A binder for this DUF3224 domain-containing protein from Pseudonocardiaceae faced a mixed chemical problem. The site consisted mostly of β-strands, where aromatic and aliphatic side chains lay among charged and polar groups, and covering the former meant accommodating the latter.

Target sequence: MRASGTFTVDAWEPETPYDQRDGVDLGHTTLRKTFAGDMTATSEVHMTSVVVPATQSAAYVAIERVEGTLAGRGGSFVLQHSATADSSGQSLLVTVVPDTGTGELTGLVGSLLITKDGDQHTWSLDYTLG

Starting binder, a 123-residue nanobody: EVQLVESGGGLVQAGGSLRLFCAASGFTVSDYDMSWLRQAPGKRREWVALIYTDGSTKYADSVKDRFTISRDNAKNTVSLQMNSLKPEDTAIYFCARSLLGKDPDIHIPLIYWGQGTQVTVSS

Structure prediction before any mutation:
């Protein structure tokens, strides 16, 4: 099954890096999102990150709880993120954490693609319900 | 080398105005999302204003209609016009750039920021 839409970032709260040594910054950021399109939902993201300012290399992992309605099915689920960026390229993997779907989303598994153009964030979810 | 240098901070009376400037080097400001954040003593850093690569803007509710973010591509600067200042606007203000430029296929919501400039609003 496939669903798609857009989201907005309603809150973006980076903390002062909790560790800054040898040109490597470790940090935490909280984000809040509102999803639209085939999903009407809100989420909160907790992101832990590494940034190397001199080379602009970075990575993050995150946990995001999404709550709302996906394709007419009410419930919640958790996404996990893993991302890297450096001079050789970028990668981002976002997946539904198994067994985190609640309500009508029980058994949800899948992967999420996120893209960005200006202020518009586009998401696409490829999923199954177990 | 990417650098962000903030200036224009200072002491101002409540109700007054200040304009902050961010001089960028090592990149072109119009190729990145640029933002201002602030951190008051004893508080967490909070987002204030954002200008996207397409020129559209977004503001935190606490500063909406009082602050204006703008970009001068010829000077490679970003500025924050702050009007109707209140004591609660007292903070160190940071200019920030998104990690990735305007044409990434993926979204990585990480930023790079400068050292900040102090704004103090007296009552």
């Amino acid at each position: 099954m496939r669903a798609s839409g857009t989201f907005t970032v309603d809150a973006w709260e980076p903390e002062t890096p909790y560790d800054q040594r040898d040109g490597v910054d470790l940090g935490h950021t909280t984000l809040r999102k509102t999803f639209a399109g085939d999903m009407t939902a809100t989420s909160e993201v907790h992101m832990t990150s590494v940034v190397v300012p001199a080379t602009q290399s970075a990575a993050y992992v995150a946990i995001e709880r999404v709550e709302g309605t996906l394709a007419g099915r009410g419930g919640s689920f958790v996404l996990q993120h893993s991302a890297t960026a450096d001079s050789s390229g970028q990668s981002l993997l976002v997946t539904v954490v198994p067994d985190t779907g609640t309500g009508e989303l029980t058994g949800l598994v899948g992967s999420l693609l996120i893209t960005k153009d200006g202020d518009q964030h586009t998401w696409s979810l490829d999923y199954t319900l177990g | 080398e990417v650098q962000l240098v903030e200036s224009g901070g200072g002491l101002v009376q409540a109700g007054g105005s200040l304009r902050l400037f961010c001089a960028a080097s090592g990149f072109t400001v119009s190729d990145y999302d640029m933002s201002w954040l602030r951190q008051a003593p004893g508080k967490r850093r909070e987002w204030v204003a954002l200008i996207y690569t397409d020129g559209s803007t977004k503001y935190a509710d606490s500063v909406k209609d009082r602050f204006t973010i703008s970009r001068d591509n010829a000077k490679n600067t970003v500025s924050l016009q702050m009007n109707s200042l209140k004591p609660e606007d007292t903070a160190i203000y940071f200019c920030a750039r998104s990690l990735l430029g305007k044409d990434p296929d993926i979204h990585i919501p990480l930023i790079y920021w400068g050292q900040g400039t102090q704004v103090t609003v007296s009552s």

All structures and shifts in binding described here came from computation, and none was measured. Each round made one change to the reference, meaning the best design up to that point. Residues are numbered sequentially along each chain, without an antibody numbering scheme.

## Round 1: Tyr52 in CDR2

In comparison to the starting reference, the binder carrying p.Tyr52His showed essentially no change in predicted affinity. Histidine lay against the target's Gly118 and Asp119 as tyrosine had, suggesting that either ring could cover this loop. Binder Lys58 traded its hydrogen bond to the target's Val9 backbone for a salt bridge with Asp119. Tyrosine was retained.

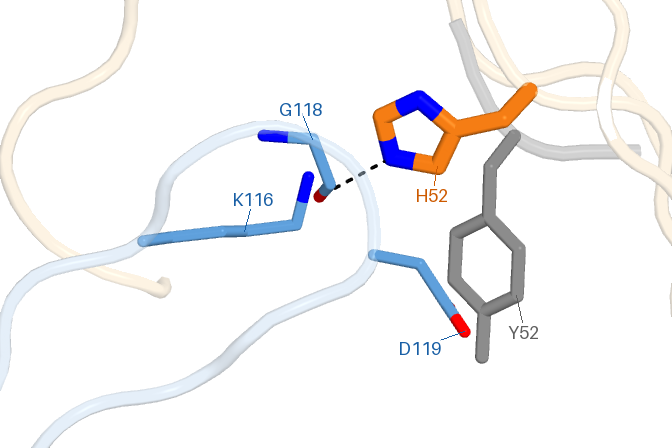
Close-up of p.Tyr52His, with the old side chain in gray, the new one in orange, and target Lys116, Gly118 and Asp119 in blue. In every panel, a dashed line is a polar contact in that particular model; only those that persist from model to model count as bonds in the text.

## Round 2: Leu99 in CDR3

The way I read the prediction, p.Leu99His was a loss for binding. Leucine had rested against target Gln56 and Ala58. A polar ring may have suited that spot less well, but the variant could not be placed reliably on the target, so the cause stayed uncertain.

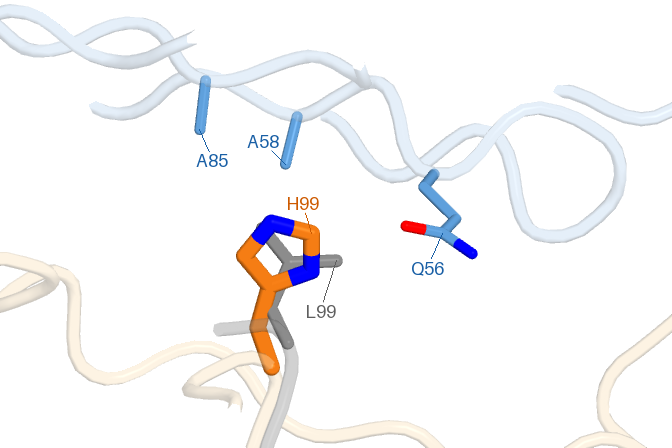
The change p.Leu99His, shown with target Gln56, Ala58 and Ala85.

## Round 3: Asp33 in CDR1

The binder carrying p.Asp33Tyr underperformed the reference in modelled binding. Aspartate had formed a salt bridge with target Lys116, which a bulky, neutral tyrosine could not reproduce. Losing that charge pair was a plausible cause, although no dependable binding geometry emerged for the variant.

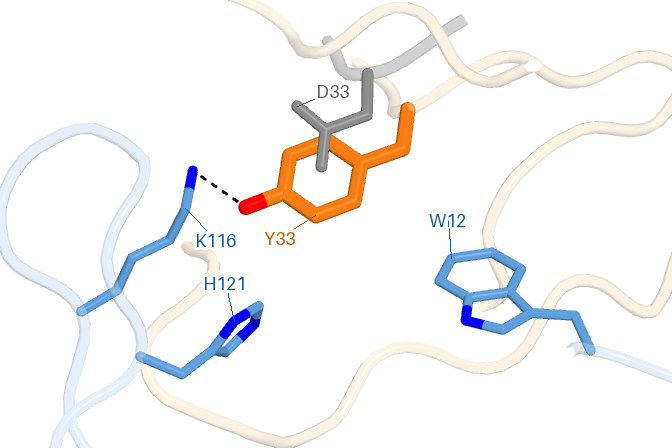
The change p.Asp33Tyr, shown with target Trp12, Lys116 and His121.

## Round 4: His107 in CDR3

Compared with the reference, the binder carrying p.His107Tyr showed a gain in predicted affinity. Histidine had sat against target Ile114, Lys116 and His121, hydrogen-bonding to the last. Tyrosine gave up that bond but kept all three neighbours and also reached target Phe7. The larger ring probably filled this partly hydrophobic patch better. This variant became the reference.

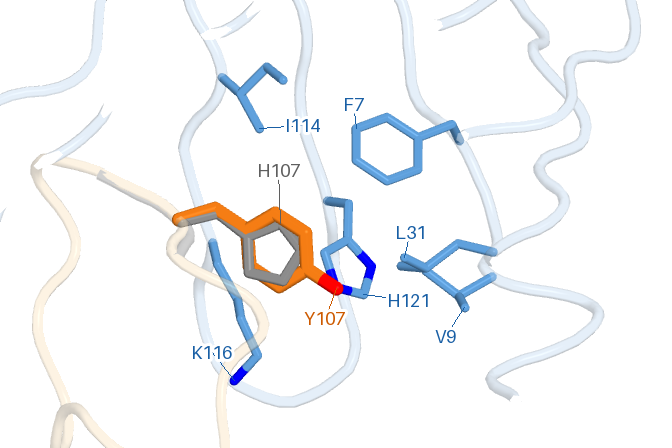
Close-up of p.His107Tyr among target residues including Phe7, Ile114, Lys116 and His121.

## Round 5: Lys102 in CDR3

As I saw it, p.Lys102His was a predicted loss for binding. Neither residue made a lasting contact with the target, so direct contacts did not explain the result. Binder Tyr107 lost touch with target Ile114 and Lys116 while other contacts formed, which hinted at an indirect effect on the shape of CDR3.

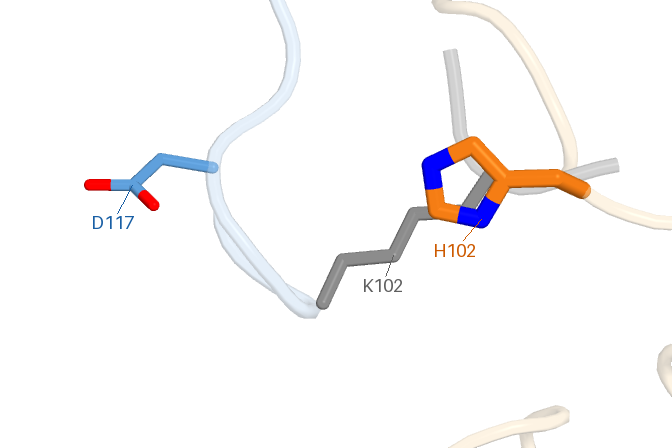
The change p.Lys102His, shown with target Asp117.

## Round 6: Pro109 in CDR3

With p.Pro109Val, the binder fell short of the reference in computed binding. Proline had nestled against target Leu31, Met47 and Tyr60. Valine kept only Met47, and the binder shifted on the target. Since both residues are nonpolar, proline's ring shape and its restraint on the backbone were probably what mattered.

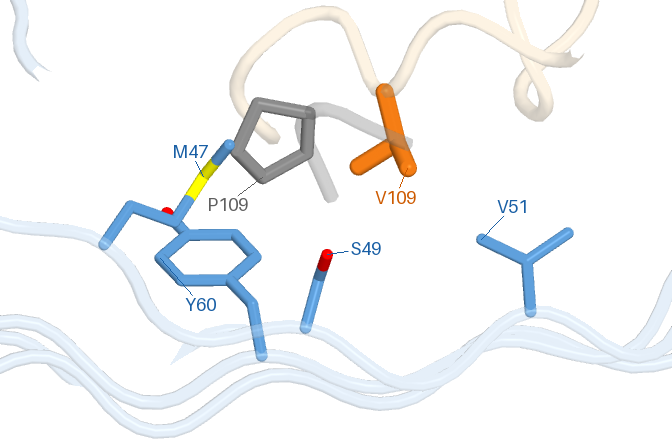
Close-up of p.Pro109Val with target Met47, Ser49, Val51 and Tyr60, the old binder laid onto the new pose.

## Round 7: Lys58 in CDR2

Relative to the reference, the binder carrying p.Lys58Arg showed a loss of predicted affinity. Arginine preserved the hydrogen bond to the target's Val9 backbone and added a salt bridge with Asp10. Elsewhere, however, binder Leu37, Arg97 and Tyr107 parted from target Trp12, Gln56 and Ile114, respectively. Those losses may have outweighed the new charge pair.

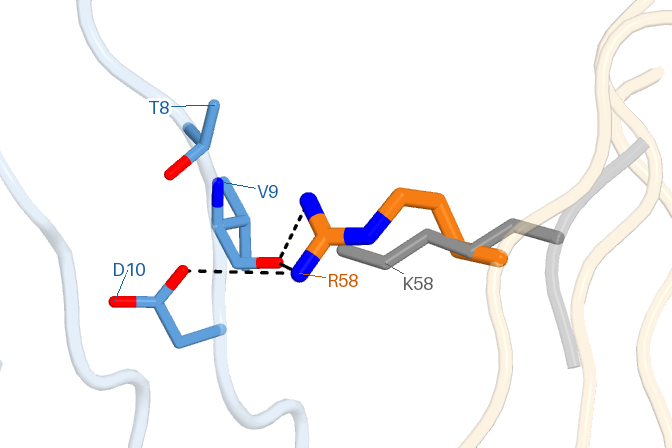
The change p.Lys58Arg, shown with target Thr8, Val9 and Asp10.

## Round 8: Tyr112 in CDR3

To my eye, p.Tyr112Lys was a large loss for modelled binding. Tyrosine had covered target Val51, Pro53 and Gln56, a mostly nonpolar patch with no acidic partner for lysine. The variant had no trustworthy placement, so a mismatch between that patch and a flexible, charged chain remained an inference.

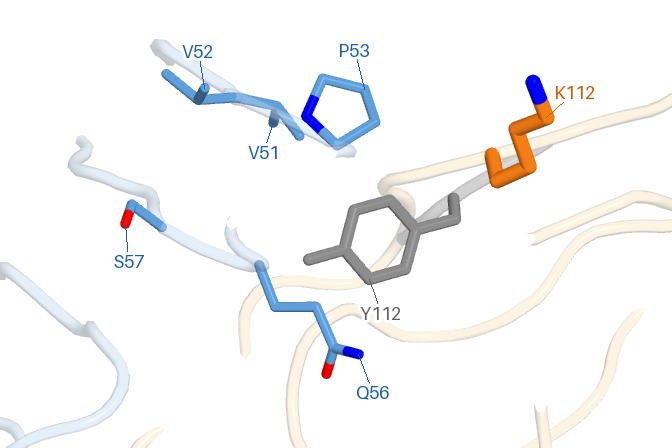
Close-up of p.Tyr112Lys with target residues including Val51, Pro53 and Gln56.

## Round 9: Tyr32 in CDR1

The binder carrying p.Tyr32Trp was predicted to bind less well than the reference. Both rings only grazed target Gln56, so the extra bulk bought no new contact. Binder Pro109 also lost its contact with target Met47, perhaps because the larger indole disturbed CDR3.

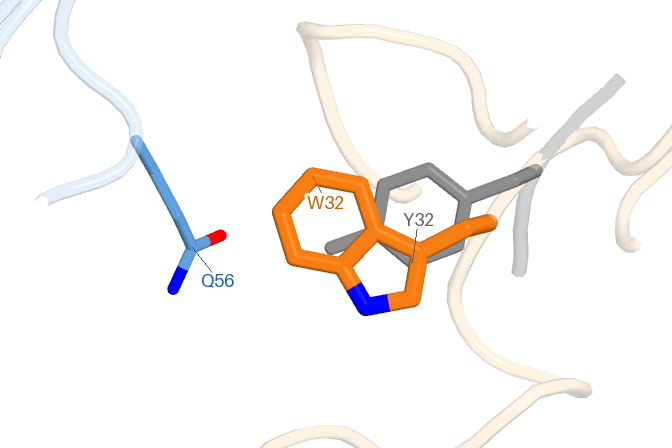
The change p.Tyr32Trp, shown with target Gln56.

## Round 10: Tyr52 in CDR2

Against the reference, the binder carrying p.Tyr52Arg showed a loss of computed affinity. Arginine replaced the ring's contacts on target Gly118 and Asp119 with a salt bridge to Asp119. The binder moved, and among the interactions lost was the bridge from its Asp33 to target Lys116. Pairing with the nearby acid apparently came at the expense of the wider fit.

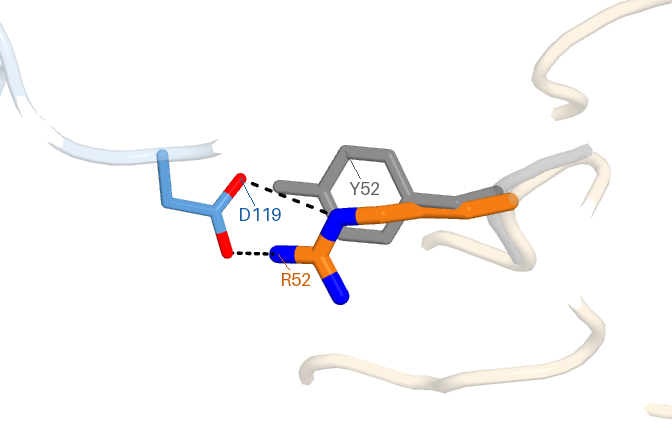
Close-up of p.Tyr52Arg with target Asp119, the old binder superimposed on the new pose.

## Round 11: Ile111 in CDR3

In my reading, p.Ile111Asp was a severe loss for predicted binding. Isoleucine had leaned on target Trp12, whereas aspartate lay against target Pro53. Binder Leu37 lost its contact with Trp12 as well. The likely penalty was twofold: less hydrophobic cover for the indole, and a carboxylate beside a nonpolar surface.

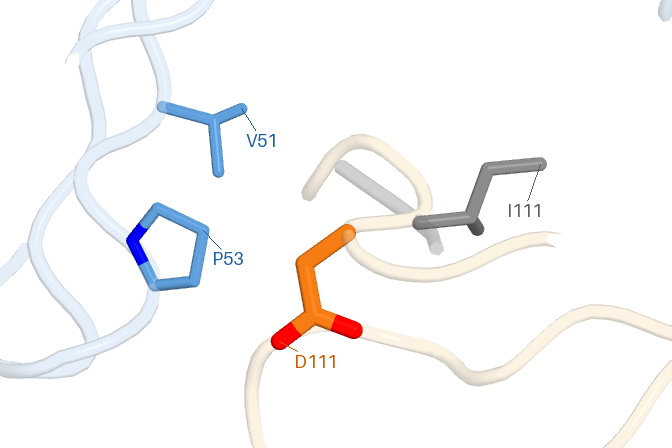
Close-up of p.Ile111Asp with target Val51 and Pro53, the old binder overlaid on the new pose.

## Round 12: Asp54 in CDR2

The binder carrying p.Asp54Tyr outperformed the reference in modelled binding. Aspartate had held no stable contact in the reference. Tyrosine lay over target Gly118 and Asp119, and the binder's backbone at positions 54, 55 and 56 formed hydrogen bonds to Asp119, as did its Ser56 side chain. Replacing a negative charge with a ring plausibly let CDR2 close around this acid. The change joined p.His107Tyr in the reference.

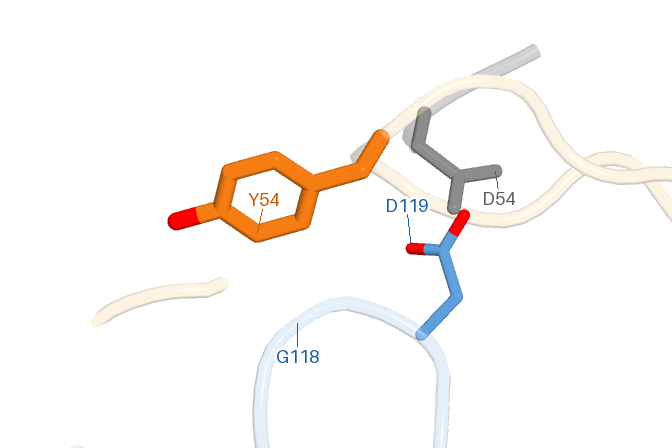
The change p.Asp54Tyr, shown with target Gly118 and Asp119.

## Round 13: Asp105 in CDR3

In comparison to the updated reference, the binder carrying p.Asp105Lys showed about the same predicted affinity. Aspartate had only brushed target Thr115, while lysine hydrogen-bonded to it through the binder's backbone. Such a bond needs no particular side-chain charge, which may explain why the reversal was tolerated here. The change was not kept.

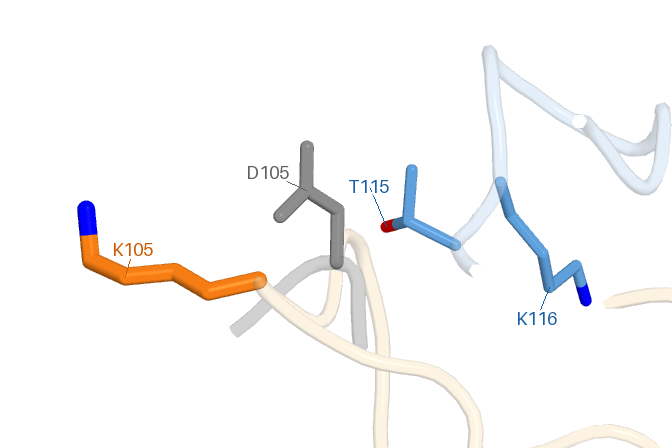
The change p.Asp105Lys, shown with target Thr115 and Lys116.

## Round 14: Ile108 in CDR3

The way I saw it, p.Ile108Phe was a gain for computed binding. Isoleucine had touched target Tyr60 and Ala83. Phenylalanine kept both and extended across Ala58, Ala59, Thr84 and Ala85, small target residues that probably left room for a broad, flat ring. Binder Arg45 also gained hydrogen bonds to the target's Thr16 and Pro14 backbone. The reference became p.Asp54Tyr/p.His107Tyr/p.Ile108Phe.

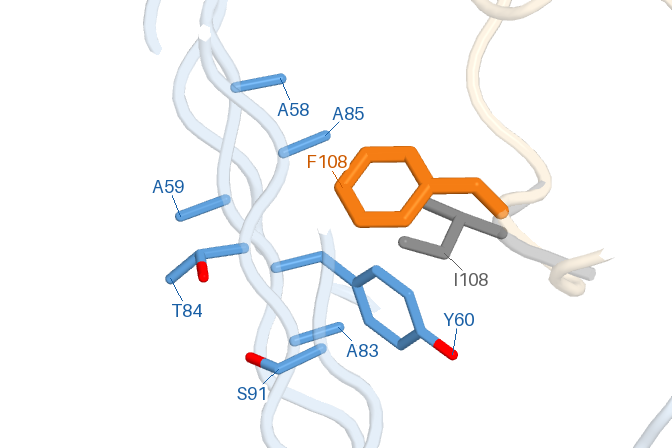
Close-up of p.Ile108Phe with target residues including Ala58, Tyr60, Ala83 and Ala85.

## Round 15: Asp105 in CDR3

On this background, the binder carrying p.Asp105Lys fell far below the reference in predicted binding. Aspartate now lay against target Lys116, whereas lysine made only a glancing contact with target Gln90. The backbone bonds from binder Tyr54 and Ser56 to target Asp119 also disappeared. With Phe108 present, position 105 seemed to engage Lys116 closely enough for like charges to repel, which could explain the contrast with round 13.

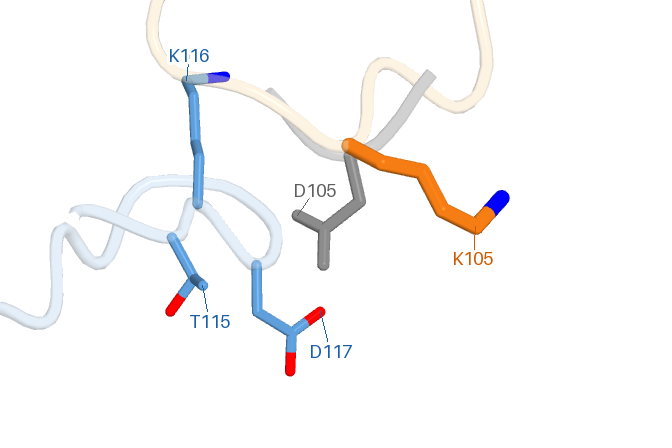
The change p.Asp105Lys, shown with target Thr115, Lys116 and Asp117.

## Round 16: Tyr52 in CDR2

Compared with the reference, the binder carrying p.Tyr52Lys showed a loss of modelled affinity. Lysine kept the contact with target Asp119 and added a hydrogen bond to its backbone. As with arginine, though, binder Asp33 lost its salt bridge to target Lys116. A long cationic chain at position 52 may have interfered with that pair, which had survived with histidine.

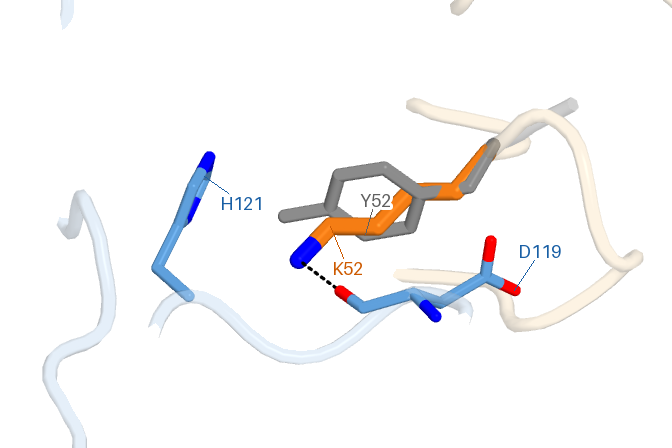
The change p.Tyr52Lys, shown with target Asp119 and His121.

## Round 17: Lys58 in CDR2

I read p.Lys58Ile as a predicted loss for binding. In this reference, lysine both hydrogen-bonded to the target's Val9 backbone and formed a salt bridge with Asp10. Isoleucine's side chain could do neither and scarcely reached Val9, suggesting that this stretch of strand called for a long, polar partner.

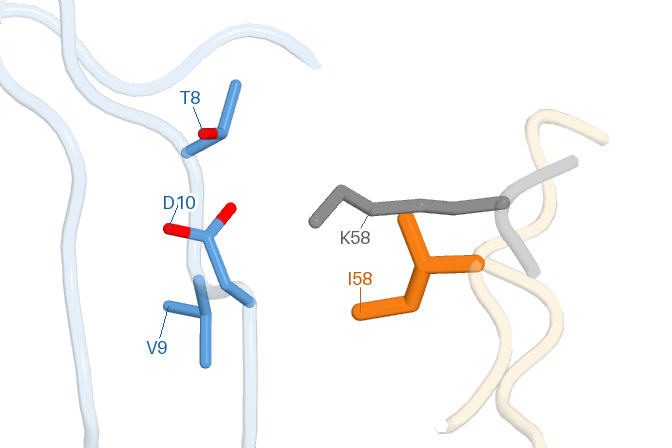
The change p.Lys58Ile, shown with target Thr8, Val9 and Asp10.

## Round 18: Asp105 in CDR3

The binder carrying p.Asp105Asn surpassed the reference in computed binding. Asparagine stayed against target Lys116 and added hydrogen bonds to that residue and to the target's Gly118 backbone. Unlike a carboxylate, an amide can both donate and accept, which probably suited these partners. The change was kept, although binder Lys58 lost its bond to target Val9 and binder Ile106 lost some packing.

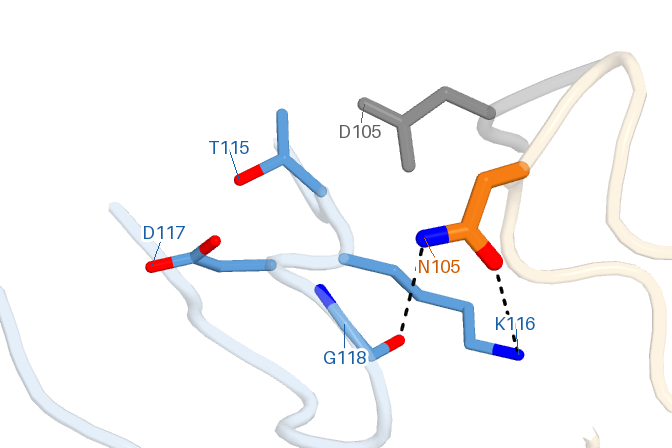
Close-up of p.Asp105Asn with target Thr115, Lys116, Asp117 and Gly118.

## What the predictions favored

The best design overall carried p.Asp54Tyr/p.Asp105Asn/p.His107Tyr/p.Ile108Phe. It was predicted to bind far better than the start, with a confidently modelled interface.

Final sequence: EVQLVESGGGLVQAGGSLRLFCAASGFTVSDYDMSWLRQAPGKRREWVALIYTYGSTKYADSVKDRFTISRDNAKNTVSLQMNSLKPEDTAIYFCARSLLGKDPNIYFPLIYWGQGTQVTVSS

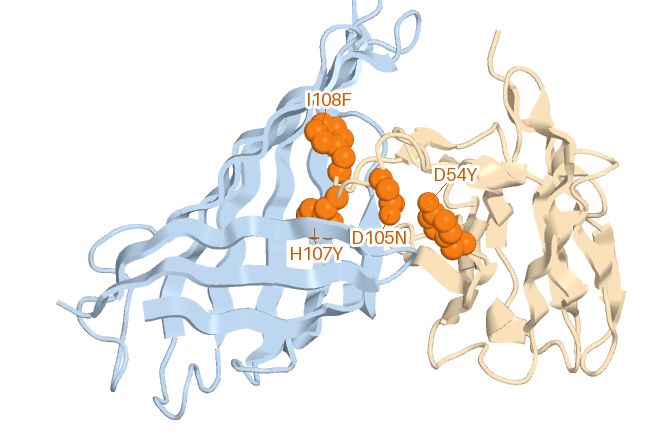
The whole final complex, with the target in pale blue, the binder in pale orange, and side chains that differ from the start as orange spheres.

The predictions favored an aromatic and nonpolar core in CDR3. Binder Tyr107 met target Phe7, Ile114 and His121 and, in the final model, hydrogen-bonded to Lys33. Binder Phe108 covered the alanine-rich patch beside target Tyr60, binder Pro109 fitted against target Met47 and Tyr60, and binder Ile111 joined framework Trp47 on target Trp12. The binder's Leu99, Lys102, Tyr112 and CDR1 Tyr32 were also preferred to the single alternative tried at each, despite lacking steady contacts in the final model.

Around that core, the predictions favored specific polar partners: binder Asp33 and Asn105 for target Lys116, and binder Lys58, ahead of arginine or isoleucine, for target Asp10. The target's Asp119 loop was best served by rings at binder positions 52 and 54, together with hydrogen bonds from the CDR2 backbone and Ser56.

The changes to avoid most were the charged replacements at binder positions 111 and 112, and lysine at 105 once Phe108 was present. Arginine and lysine at 52 were also disfavored. At both 52 and 58, a new salt bridge came with losses elsewhere and weaker predicted binding, so the predictions favored polar contacts that fitted the existing interface over simply matching the nearest charge.